Design review of a minibinder against a Streptomyces SCP2 protein

This site on a Streptomyces SCP2 sterol-binding domain-containing protein poses a mixed chemical problem. Its helices present mostly nonpolar side chains, while backbone groups and charged residues nearby need either water or a polar partner. A binder has to accommodate both while keeping its own fold. All structures and binding effects described here come from computation, not measurement.

Target sequence: MDQIANGRIYVAIFSSPEAAEEIFGKLFGILRDDEEFTSRLRKHHMSVRLTQTDPDCRIYISADELVIGSAAPEQATITIRMSSDTAHALWLGKLMMPTAIATRKVRIQGKVARVLDLVPILRPAFDRYPDIAKQAGLPV

Starting binder sequence: NEEDEELERELRKELKKKFPDVSEEEYKILLKFAKILYKNDEDGETPKEIVEIVIKEFLWFLFR

The predicted pose of the binder on its target:
């Protein structure tokens, strides 16, 4: 809890990998429970592996499962890499995906056209993330 | 190269039609986004299909 250990506010957005896993696990849990999102993954036989860094947060989501952490499968039809700070900015709407990819803050490989079709149906997660982040004490 | 030129032609055509007021800076970002998507796409999407995706994403972020 370095943000309150000595009365100083440290600049890191996420205090630990465990904090990131809790926050993004809750967020991706919303998508896992959303029928429009999961049916789209099933229809197109899609799986997504997201590797976030600084701190580490590894996420795998398919139509049938969500796995967070070191057990997350490495292989998926789409792989995405970004920092956890970039993920935070994206989910807050402070960074737009075209800009993130153009500036190489997000690296994406695989069936990229299919995952970008998912962006419009991520609205339930976009709607909830600011409150999730605020409740966890993150800057919004 | 020839695919990059086709991406540019298709993107300028679609932006002129749908977003005539897009800035040169926005255009450069969208073109770079299109080139990266095309390079990393494993589904064999054509430049025209990639540009359609880019325009769809740009619309979504403008009007969400």
């Amino acid at each position: 809890m370095d943000q309150i250990a000595n009365g100083r506010i440290y600049v890191a957005i996420f205090s630990s990998p465990e904090a990131a896993e809790e926050i993004f696990g809750k967020l991706f849990g919303i998508l896992r429970d959303d029928e429009e999102f999961t049916s789209r993954l099933r229809k197109h036989h899609m799986s997504v592996r997201l590797t976030q860094t600084d701190p580490d947060c590894r996420i795998y989501i398919s139509a049938d499962e969500l796995v967070i952490g070191s057990a997350a499968p490495e292989q998926a039809t789409i792989t995405i890499r970004m920092s956890s700070d970039t993920a935070h900015a994206l989910w807050l709407g402070k960074l737009m995906m075209p800009t993130a990819i153009a500036t190489r803050k997000v690296r994406i490989q695989g069936k990229v056209a299919r995952v970008l079709d998912l962006v419009p149906i991520l609205r339930p997660a976009f709607d909830r993330y600011p409150d999730i982040a605020k409740q966890a004490g993150l800057p919004v | 190269n020839e695919e990059d030129e086709e991406l540019e032609r298709e993107l300028r055509k679609e932006l002129k039609k749908k977003f005539p007021d897009v800035s040169e800076e926005e255009y450069k970002i969208l073109l770079k986004f299109a080139k990266i998507l095309y390079k990393n796409d494993e589904d064999g999407e054509t430049p025209k299909e990639i540009v359609e995706i880019v325009i769809k994403e740009f619309l979504w972020f403008l009007f969400r």

The binder has 64 residues, so any higher number belongs to the target. On its second helix, K32, F33, I36 and L37 together cover target P98, I101, A102, V112 and L116. The following loop, D41 to E45, runs along target G110 to R114. On the third helix, I53, K56, E57, W60 and F61 face a surface that includes target M96, L116, V119 and F126. Each step mutates the best design so far.

Step 1. D43T is predicted to be harmless. This loop position keeps its contact with target K111 but loses its salt bridge to R114, which suggests that the charge pair contributes little. The mutation is not kept.

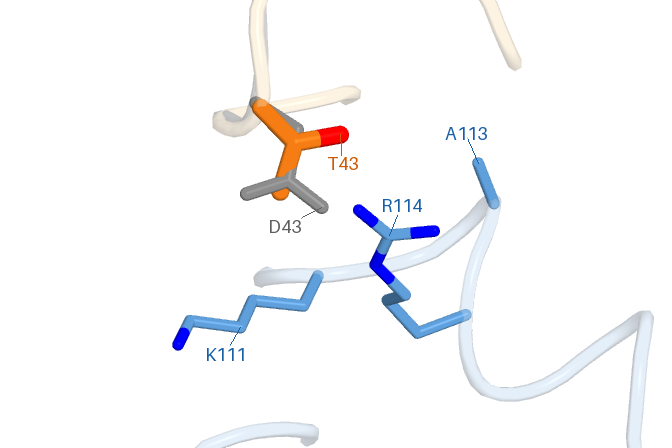
D43T beside target K111 and R114, with the old side chain gray, the new one orange and target residues blue. The close-ups each come from a single predicted structure, whose polar contacts are dashed; the text follows the consensus of the predictions, so the two can differ.

Step 2. With L30F+L37E+E42T, predicted affinity falls sharply. The variant has no reliable placement on the target. A charge at position 37, where leucine covers target V112 and L116, is a plausible cause, but its effect cannot be separated from the other two.

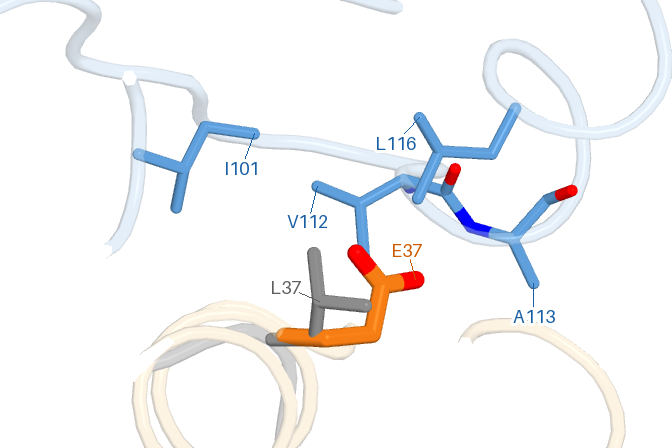
L37E, overlaid on the earlier pose, near target I101, V112 and L116.

Step 3. L37F+E42Q+E45P is predicted to destabilize the complex, and the binding geometry becomes uncertain. Phenylalanine may crowd target V112 and L116, while proline restricts the loop and cannot form the salt bridge that E45 makes with R114.

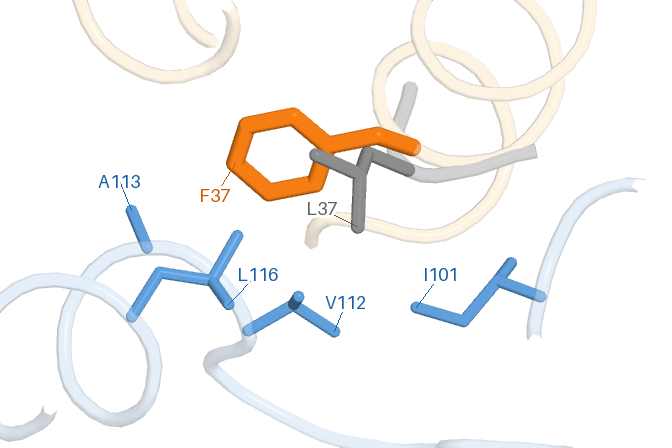
L37F with target I101, V112 and L116.

Step 4. I29L+F33W+D41A is predicted to be very harmful. Originally F33 lies against target P98, I101 and L116, D41 meets V112, and I29 only grazes the surface. Tryptophan may be too bulky here, though no dependable pose is available to support that.

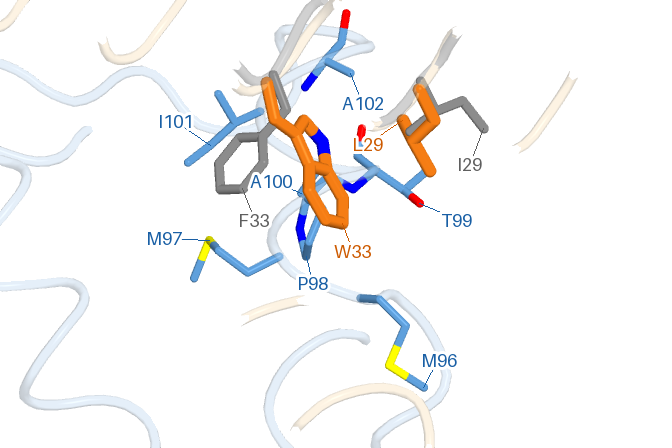
F33W+I29L, overlaid on the earlier pose, near target P98, T99, I101 and A102.

Step 5. Predicted affinity falls with K32N. Lysine rests on target A102, probably through its long hydrocarbon stem, which the short, polar asparagine lacks. The variant's own contacts are uncertain, and the starting binder remains the best design so far.

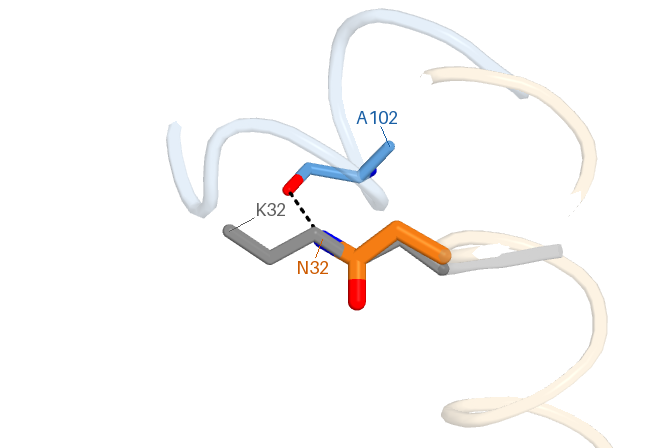
K32N beside target A102.

Step 6. With I36A+N40A+L62K, predicted affinity rises sharply. Where N40 only brushes the target, A40 sits against I108 and Q109 and makes backbone hydrogen bonds with Q109 and G110. A36 gives up most of the contact with I101 and A102, F33 loses L116, and position 62 has no lasting contact before or after. Smaller side chains may let the second helix approach the target's strand, but no single mutation can be credited. All three are carried forward.

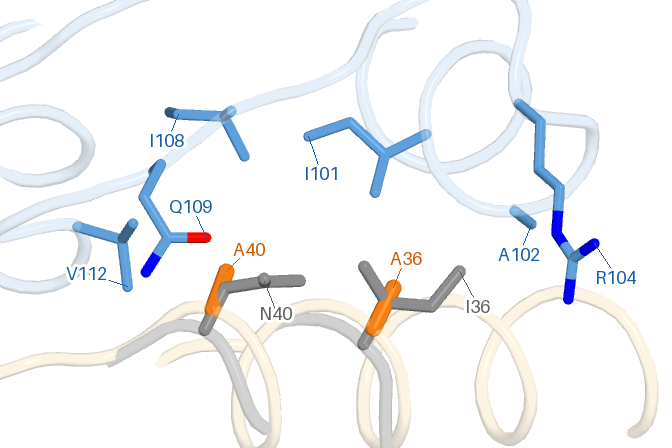
N40A+I36A with target I101, A102, I108 and Q109.

Step 7. F61L leaves predicted affinity about level. Leucine keeps target M96 and P98 but loses M97 and V119, while binder E57 gains P98. A smaller nonpolar group seems adequate here, but F61 stays.

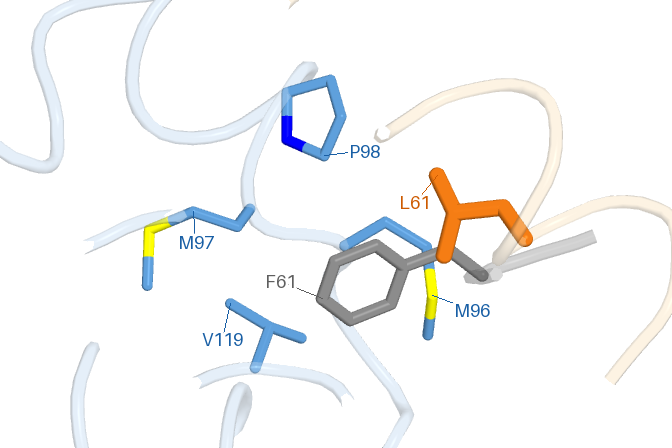
F61L among target M96, M97, P98 and V119.

Step 8. L30S+K32V+D43E is predicted to destabilize the complex greatly. The contacts do not explain this: V32 still meets target A102, and E43 keeps K111 and adds a salt bridge to R114. Position 30 has no steady target contact, so serine may instead weaken the binder's fold.

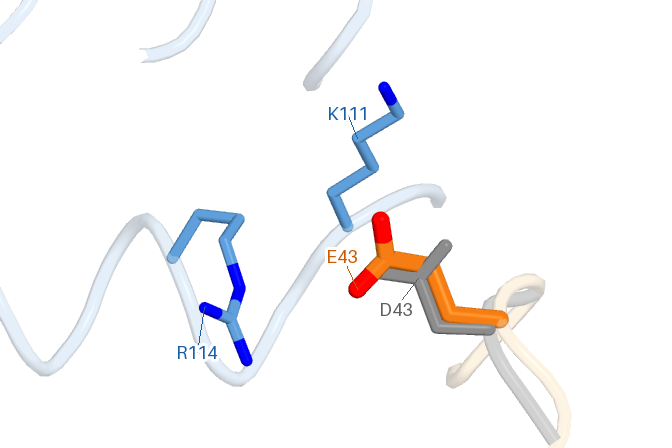
D43E with target K111 and R114.

Step 9. D41I is predicted to be very harmful. The loop aspartate lies against target V112, yet a nonpolar replacement leaves the binder without a credible pose. The loop may need aspartate's polarity or shape to hold its conformation.

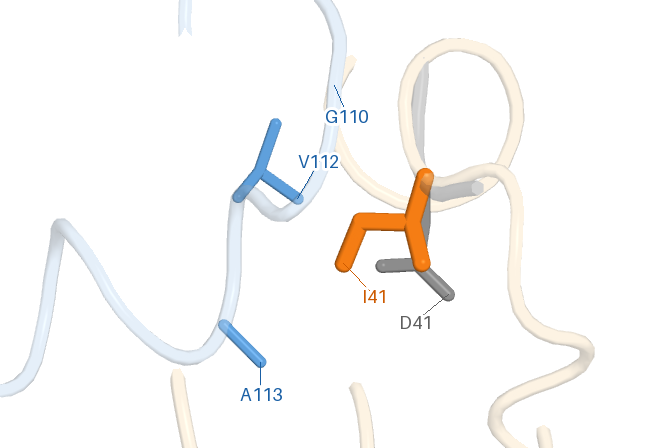
D41I, overlaid on the earlier pose, near target G110, V112 and A113.

Step 10. Predicted affinity falls steeply with F33M+E42D+E45M. The binder shifts, and M33 touches target M96 and P98 instead of P98 and I101. D42 loses the hydrogen bonds to Q109 and G110, M45 scarcely reaches A113, and binder K32, A40 and D41 each lose an interaction. New contacts from the third helix apparently cannot make up for the loosened second helix and loop.

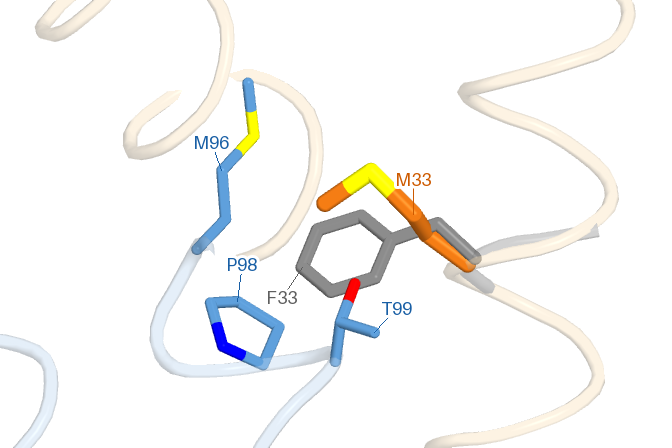
F33M near target M96, P98 and T99, with the old binder overlaid on the new pose.

Step 11. R64N is predicted to be harmless. The binder's terminal residue trades contact with target F126 for a hydrogen bond to R123, seemingly an even exchange. R64 is retained.

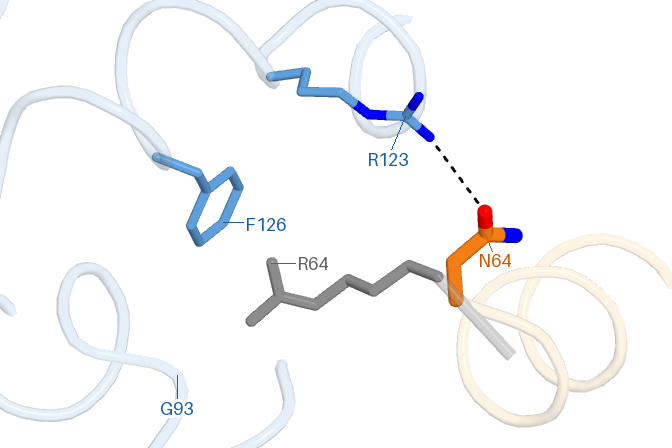
R64N near target G93, R123 and F126.

Step 12. E42K+E45M+R64I is predicted to destabilize the complex severely. K42 still touches target G110 but loses the hydrogen bonds to it and Q109. M45 keeps A113, I64 leaves F126, and binder D43 parts from K111. As in step 10, the lost hydrogen bonds are a possible cause, although both variants also contain E45M.

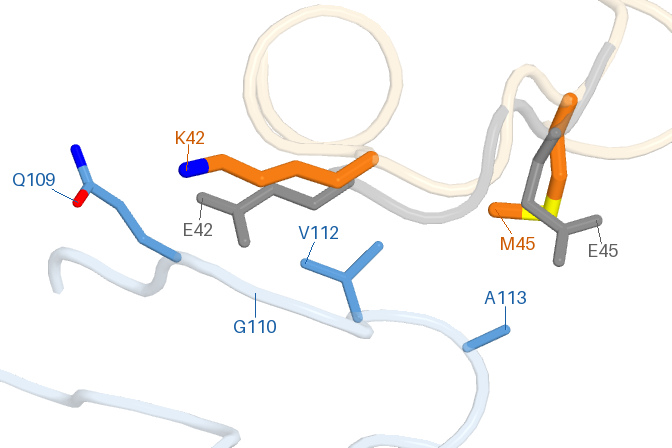
E42K+E45M with target Q109, G110 and A113.

Step 13. L37V+D43W+R64M brings a large fall in predicted affinity. The original residues touch target V112, L116, K111 and F126, and the variant cannot be placed reliably. Valine may fit the nonpolar surface less well than leucine, or tryptophan may disturb the loop.

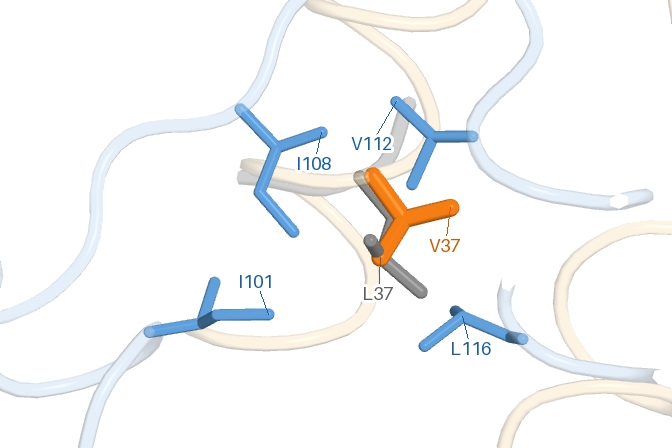
L37V with target I101, I108, V112 and L116.

Step 14. Predicted affinity hardly moves with I29V. Both side chains reach target T99 from the second helix, so isoleucine's extra carbon appears dispensable. The design from step 6 remains the best so far.

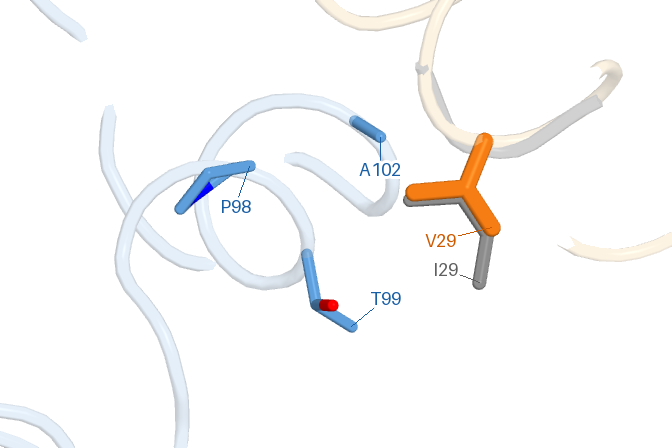
I29V near target P98, T99 and A102.

Step 15. E57I is predicted to stabilize the complex greatly. On the third helix, glutamate lies against target L116 and V119, whereas isoleucine meets V115 and L116, and binder F61 now reaches F126. The likely gain is that these nonpolar residues are covered without the cost of drawing a charge out of water. E57I is carried forward.

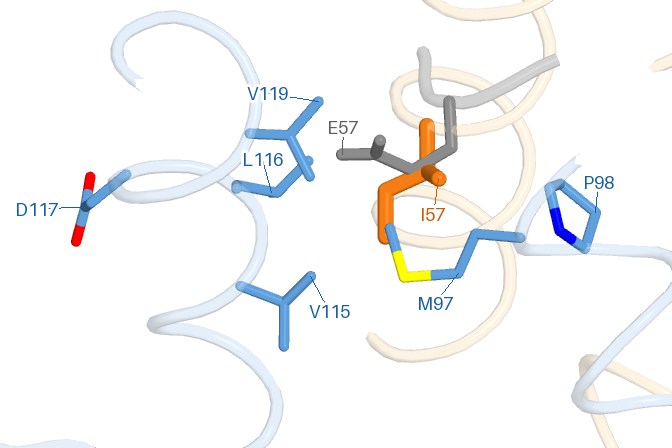
E57I among target V115, L116 and V119.

Step 16. R64L is predicted to be harmful. Leucine only skims target R123, and neither it nor binder F61 touches F126. That loss may contribute, although position 64 gives up F126 harmlessly in step 11, where a hydrogen bond replaces it.

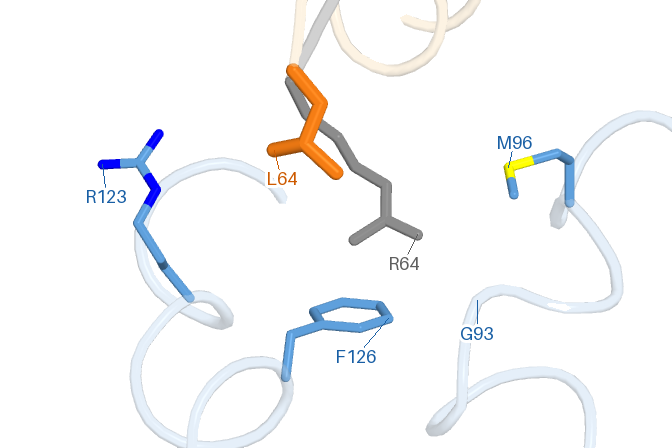
R64L near target M96, R123 and F126.

Step 17. Predicted affinity falls with D4I+D21G+R64L. Positions 4, in the first helix, and 21, in a loop, make no lasting target contact. This time L64 does touch F126, but binder E42 loses its hydrogen bond to Q109, D43 its salt bridge to K111, and I57 its contact with L116. Reaching F126 therefore seems insufficient, and the terminus may simply prefer a polar residue.

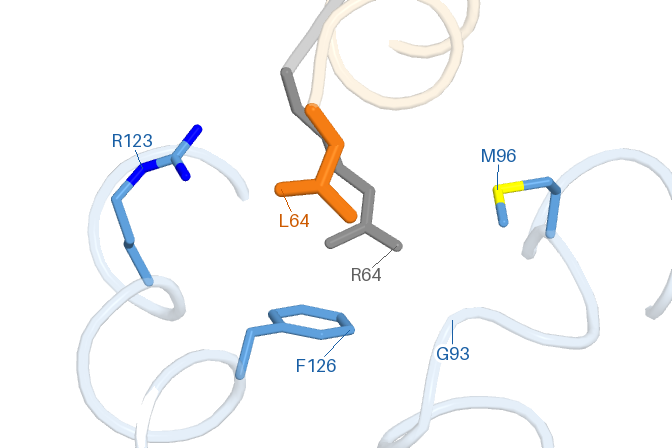
R64L with target G93, M96, R123 and F126.

Step 18. R9K is predicted to be harmless. This first-helix position keeps its positive charge and has no steady target contact with either residue. The mutation is not kept.

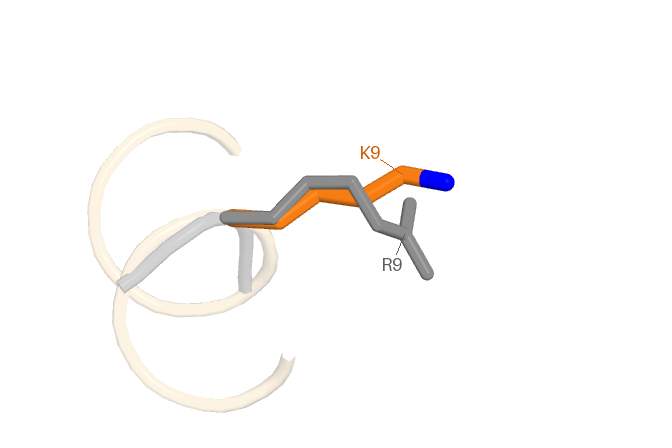
R9K, with no target residue close enough to be drawn.

The best design overall comes from step 15 and carries I36A+N40A+E57I+L62K. Its predicted affinity is far above that of the starting binder, and its interface is modelled with confidence.

Final sequence: NEEDEELERELRKELKKKFPDVSEEEYKILLKFAKALYKADEDGETPKEIVEIVIKIFLWFKFR

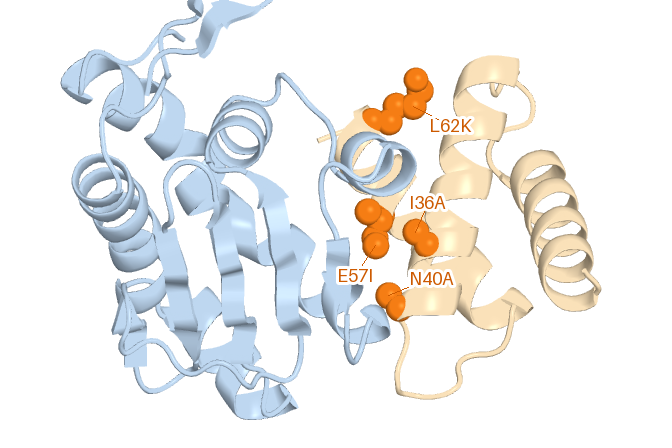
The final complex, with the target pale blue, the binder pale orange and the mutated side chains as orange spheres.

The predictions favor a broad nonpolar face joined to a polar loop. On the second helix, F33 covers target P98 and I101, L37 covers V112, and the long K32 reaches A102. On the third, I53, I57, W60 and F61 span target M96 to P98 and the nonpolar residues from A113 to F126. The clearest single preference is for isoleucine over glutamate at 57, while 61 tolerates leucine and 29 tolerates valine. Alanines at 36 and 40 are favored, though tested only together and with L62K, and A40 and E42 supply hydrogen bonds to target Q109 and G110.

The predictions argue against asparagine at 32, isoleucine at 41 and nonpolar residues at 64. Every variant that changes L30, F33, L37, E42 or E45 also fares worse, although always with several mutations at once. A salt bridge from position 43 to target R114 appears to matter less than nonpolar fit and hydrogen bonding to the target's backbone.